User: An arginine stands beside a largely hydrophobic stretch of strands on this target, a T9SS type A sorting domain-containing protein from Bacteroides. How does the nanobody meet it?

Target sequence: MYYYHLQSYQTFNPAKGSTAINCYIPLETVNAYIQIYNTMGGMVLKLPIGTKGQNEIYVDTYKLPNGIYIYSLVTDGRLIDTKRMIIAN

Starting nanobody: QVQLVESGGGLVQAGGSLRLSCAVSGRTSSIRNNGWFRQAPGKEREFVAGISVSDGSTYVADSAKGRFTISRDNAKNSVYLQMDSLKPEDTALYYCAANRFSEELVIRMPPFYDYWGQGTQVTVSS

Predicted structure:
Amino acid sequence: MYYYHLQSYQTFNPAKGSTAINCYIPLETVNAYIQIYNTMGGMVLKLPIGTKGQNEIYVDTYKLPNGIYIYSLVTDGRLIDTKRMIIAN
Amino acid sequence: QVQLVESGGGLVQAGGSLRLSCAVSGRTSSIRNNGWFRQAPGKEREFVAGISVSDGSTYVADSAKGRFTISRDNAKNSVYLQMDSLKPEDTALYYCAANRFSEELVIRMPPFYDYWGQGTQVTVSS
């Protein structure tokens, strides 16, 4: 049973920035990543997920212009889910 | 598995019209959006138009606004692109595509399309 529970939320983290991503990674997963795209379809970040189970990943948003982004969960080479988020530093 | 087969391409004079069709078959219940893309020689594949399966909302690239209309016939599992006021720069191989994501922003983005047709050639002469 696979509940990935992908979602983003606003946070305040002076070291990392304003956005975090939650997801659950099934225990049998070998490789997992969050991929972040701008609205033109260009990948701007690829964040490895090294832990199985529940994850909270703080996005380093200081290098990213404020605006709308697409984030995706990829496990074992498969695009699992994709959603939008707002980056507002 | 989903299969998409385009038809309706051809040679047409500038100012003319064509209607492209895309027959969609296979496991279609997972499809959330249909799109039309095009690729001219030496250029990247670009978004032309898209349609949401759930609510019928349509999206058209700026280069085609007012000239192209996307539509969908749910009973036939078919997607159409009506192309009016054609220009020589519309010459390209046109692809029908489908994806599985409810996020509407990815409708314009080729990397998020899982299923692609073989393409149908549209050639617009001046």

Reply: That is the target's Arg84, numbering each chain sequentially, and it forms a salt bridge with binder Glu103. Binder Phe101, Leu105, Val106, Met109 and Phe112 supply further contacts from the CDR3 loop, which holds every swap discussed here. All structures are computed, and each outcome comes from comparing modelled interfaces, with nothing measured.

User: Do p.Leu105Phe and p.Phe112Tyr improve the binder?

Reply: No, the prediction is far worse, with no reliable pose. Leu105 originally rests against target Ile70 and Arg84, and Phe112 against target Tyr37, Ile70, Leu79 and Thr82. Extra bulk or a buried hydroxyl could be responsible.

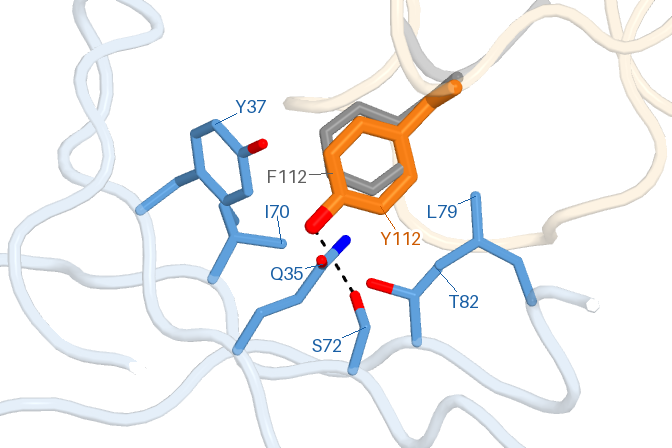
Here p.Phe112Tyr appears near target Tyr37, Ile70 and Leu79, with the old side chain gray, the new orange and target residues blue. These views use one predicted model apiece and draw its polar contacts as dashes; the description keeps to bonds found in a majority of the models.

User: Up, down or flat for p.Glu103Thr with p.Phe112Asp?

Reply: Sharply down in predicted binding, and the placement becomes uncertain. Threonine cannot make the salt bridge, and aspartate brings charge to a greasy patch. Either might explain it.

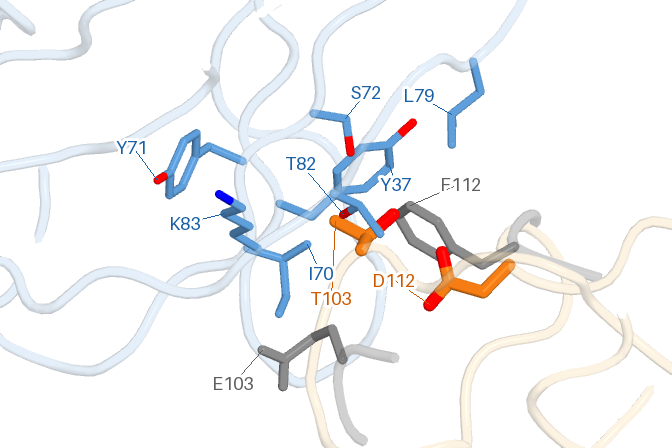
The p.Glu103Thr and p.Phe112Asp mutant is overlaid on the earlier pose, near target Tyr37, Ile70 and Thr82.

User: With p.Leu105Ile and p.Val106Asn, would binding strengthen?

Reply: No, it is expected to weaken greatly, leaving no convincing pose. Both original residues touch target Ile70, which may tolerate neither altered branching nor a polar amide.

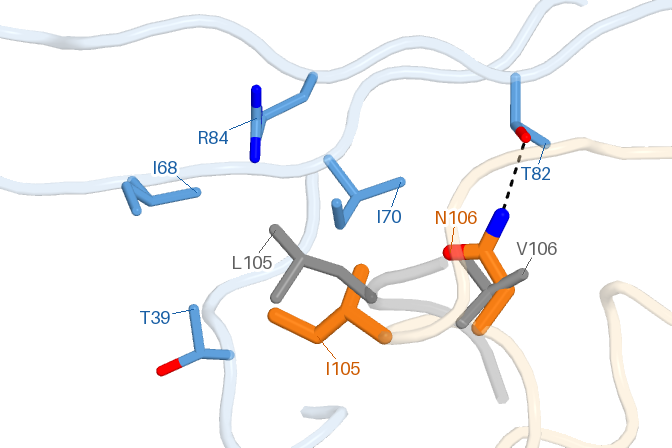
The swaps p.Leu105Ile and p.Val106Asn are shown with target Ile70 and Arg84.

User: Does p.Pro111Tyr make a better binder?

Reply: Yes, a better one in the prediction. Proline has no consistent contact, whereas tyrosine lies against target Tyr37 and Leu79 and hydrogen-bonds to Gln35. The larger side chain probably covers unused surface. This mutant becomes the working design.

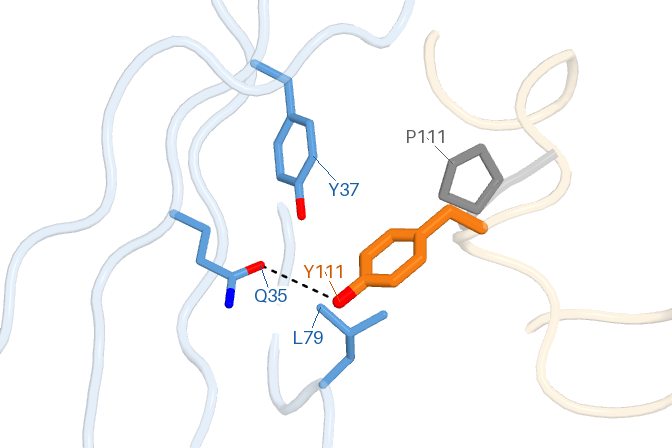
The swap p.Pro111Tyr is shown with target Gln35, Tyr37 and Leu79.

User: Which way does binding go with p.Glu103Ser and p.Tyr111Val?

Reply: Far down in the model, which finds no dependable pose. Serine lacks the charge to pair with target Arg84, and valine may be too short to replace the new tyrosine contacts.

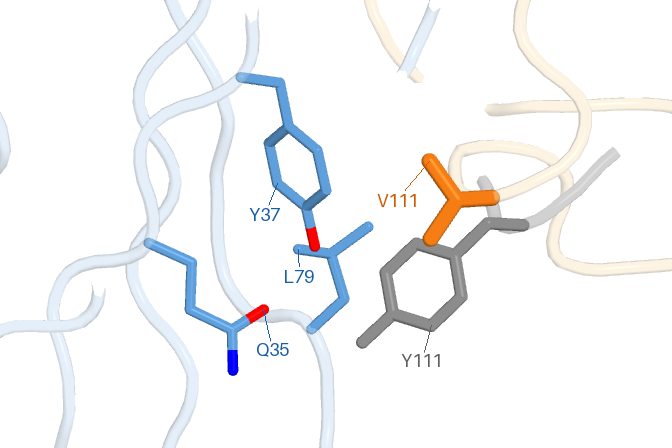
The swap p.Tyr111Val is shown with target Gln35, Tyr37 and Leu79.

User: Would p.Glu103Leu alone tighten binding?

Reply: No, it is predicted to weaken it. Leucine still touches target Lys83 and Arg84 and trades Thr82 for Ile70, but the salt bridge disappears. Hydrophobic contact apparently cannot replace that charge pair.

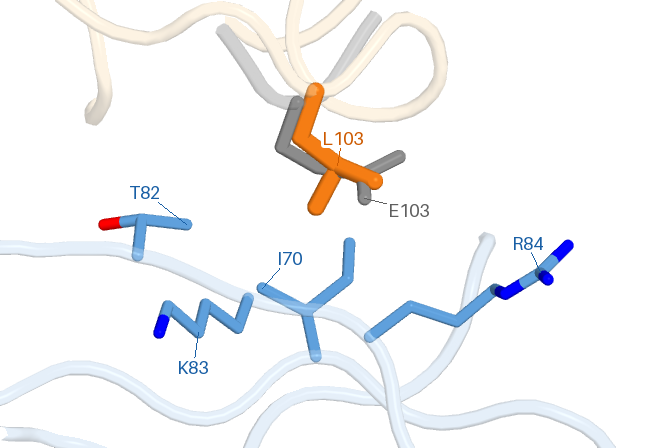
The swap p.Glu103Leu is shown with target Ile70, Lys83 and Arg84.

User: Is the binder better with p.Phe101Arg and p.Val106Ser?

Reply: No, it is predicted to be much worse, without a trustworthy pose. Phe101 covers target Leu79, Asp81 and Thr82, while Val106 meets Ile70 and Thr82. Polar replacements plausibly undermine this packing.

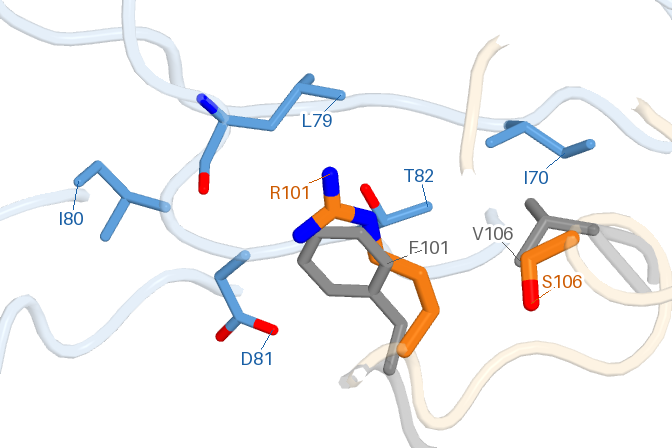
The p.Phe101Arg and p.Val106Ser mutant is overlaid on the earlier pose, near target Ile70, Leu79 and Asp81.

User: Up, down or flat for p.Arg100Lys plus p.Phe112Glu?

Reply: Steeply down in the prediction, with no settled pose. Arg100 hydrogen-bonds to the backbone of target Leu79. Lysine keeps its charge, so a carboxylate replacing the ring beside target Tyr37 and Leu79 is the likelier, though unproven, culprit.

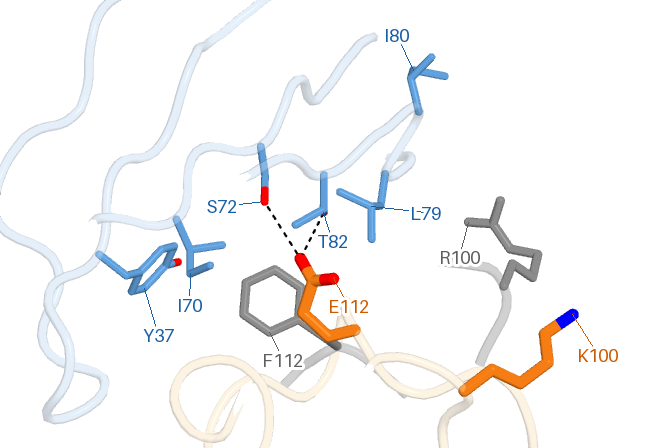
The swaps p.Arg100Lys and p.Phe112Glu are shown with target Tyr37, Leu79 and Ile80.

User: If the binder carried p.Arg100Phe, would it bind more strongly?

Reply: No, weaker binding is expected. Phenylalanine gives up the hydrogen bond to target Leu79 and finds no lasting contact in return, which may be the cost in this design.

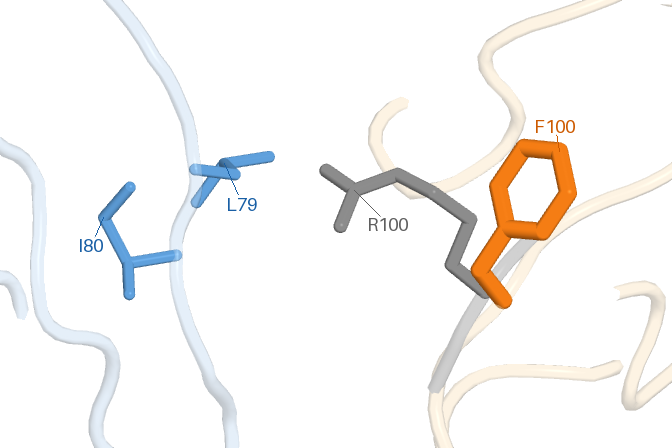
The swap p.Arg100Phe is shown with target Leu79 and Ile80.

User: Do p.Glu103Arg and p.Phe112Leu help?

Reply: No, the modelled result is far worse and the pose unreliable. Arginine could repel target Arg84, and leucine may underfill the ring's place against Tyr37, Leu79 and Thr82.

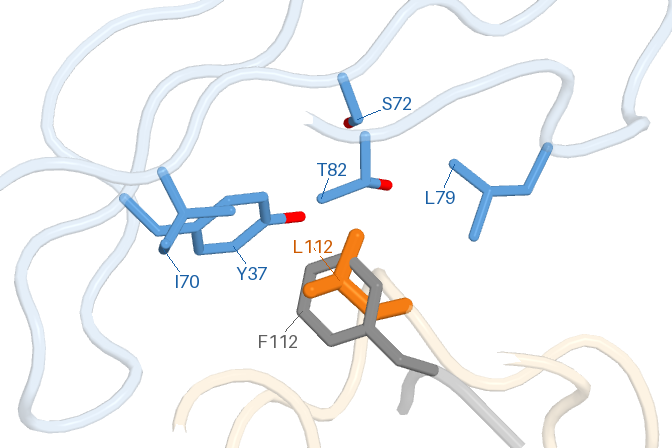
The swap p.Phe112Leu is shown with target Tyr37, Leu79 and Thr82.

User: Which direction for p.Phe101Tyr with p.Tyr111His?

Reply: Down, as predicted binding goes. Tyr101 keeps target Leu79 and Thr82 but loses Asp81. His111 touches and hydrogen-bonds to target Tyr37, giving up Gln35 and Leu79. Both cover less of the target, so neither takes the blame alone.

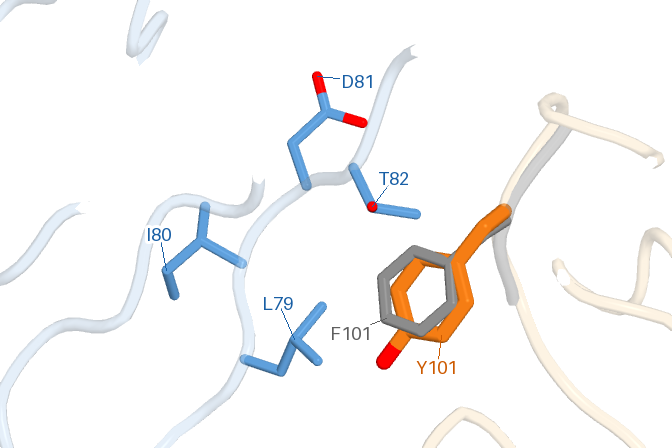
The swap p.Phe101Tyr is shown with target Leu79, Asp81 and Thr82.

User: Would p.Phe101His and p.Leu105Ser strengthen binding?

Reply: No, the model expects a large loss and cannot place the binder with confidence. Smaller, more polar side chains probably make poor partners for target Leu79 and Ile70.

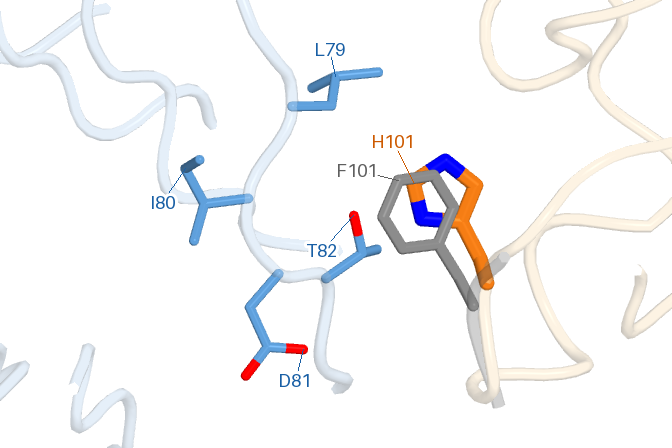
The swap p.Phe101His is shown with target Leu79, Asp81 and Thr82.

User: Do p.Met109Ile and p.Asp114Gln make a better binder?

Reply: Yes, the prediction improves, and this becomes the working design. Position 109 keeps target Gly41 and exchanges Thr39 and Ile70 for Met40. Neither residue at 114 makes steady contact, and binder Arg100 loses its hydrogen bond. These contacts don't explain the gain.

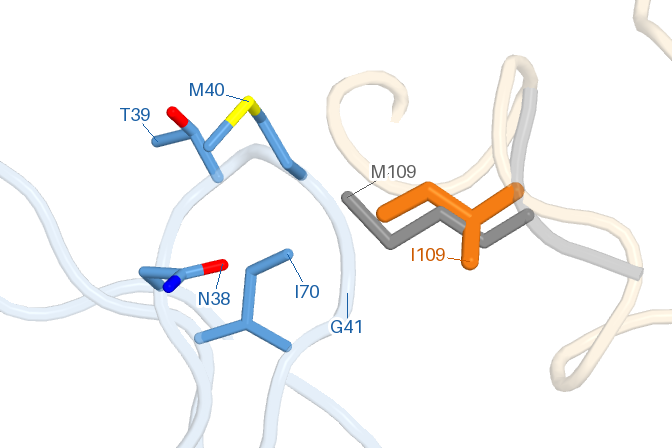
The swap p.Met109Ile is shown with target Thr39, Met40 and Gly41.

User: Up, down or flat for p.Phe101Ile?

Reply: Down in predicted binding. Isoleucine keeps target Thr82 but loses Leu79 and Asp81. Binder Glu103 also loses a hydrogen bond to the Arg84 backbone, and Leu105 its contact with Ile70, suggesting that the phenyl ring helps seat the loop.

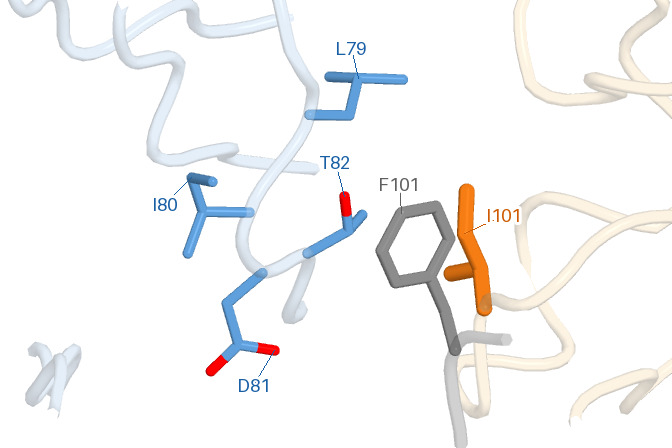
The swap p.Phe101Ile is shown with target Leu79, Asp81 and Thr82.

User: With p.Asn99Met and p.Arg100Pro, would binding get stronger?

Reply: Yes, it is predicted to, so both swaps enter the working design. Neither position touches the target consistently, before or after. Binder Phe101 gains target Ile80 while Ile109 loses Met40, so a change in loop shape is a possible cause.

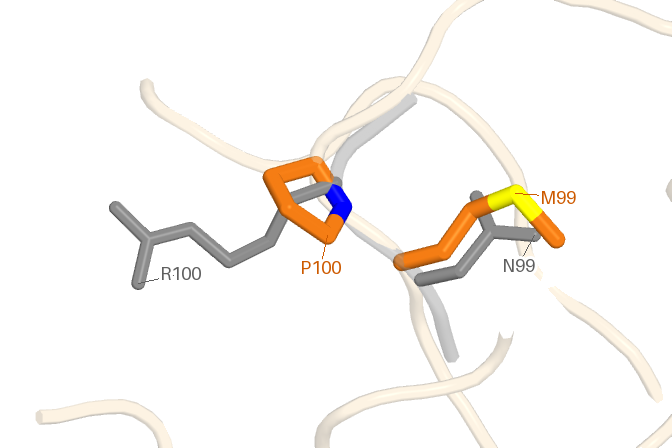
The swaps p.Asn99Met and p.Arg100Pro are shown, with no target residue close enough to draw.

User: Does p.Tyr111Leu improve the binder?

Reply: No, the prediction is about the same, and tyrosine stays. Leucine retains contact with target Tyr37 without the hydrogen bond to Gln35, suggesting that the packing matters more.

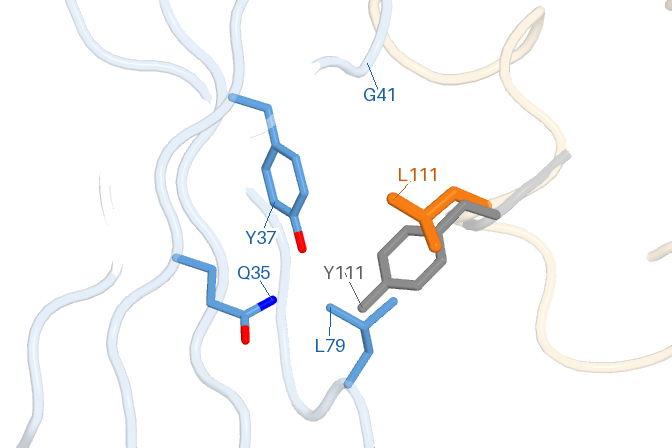
The swap p.Tyr111Leu is shown with target Gln35 and Tyr37.

User: Which design comes out best overall?

Reply: The one carrying p.Asn99Met, p.Arg100Pro, p.Met109Ile, p.Pro111Tyr and p.Asp114Gln. Its predicted binding is far better than the starting nanobody's, with a confidently modelled interface in which Gln114 now touches target Leu79.

Final sequence: QVQLVESGGGLVQAGGSLRLSCAVSGRTSSIRNNGWFRQAPGKEREFVAGISVSDGSTYVADSAKGRFTISRDNAKNSVYLQMDSLKPEDTALYYCAAMPFSEELVIRIPYFYQYWGQGTQVTVSS

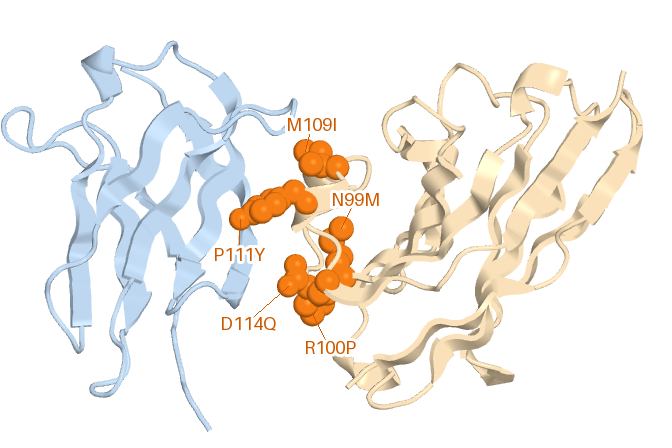
The final complex shows the target in pale blue, the binder in pale orange and the changed side chains as orange spheres.

User: What does this target want from a binder?

Reply: The predictions favor glutamate at binder position 103, paired with target Arg84, and phenylalanine at 101, across target Leu79 through Thr82. At 111 they favor a sizeable side chain against target Tyr37, with tyrosine and leucine about equal.

They also favor keeping Leu105 and Val106 against target Ile70, and Phe112 against Tyr37, Ile70, Leu79 and Thr82, although these three change only in paired swaps. Likewise, Met99 with Pro100 and Ile109 with Gln114 earn credit only as pairs. The changes to avoid are removing the negative charge at 103, replacing either phenylalanine, and putting polar or charged groups into the hydrophobic contacts around target Ile70.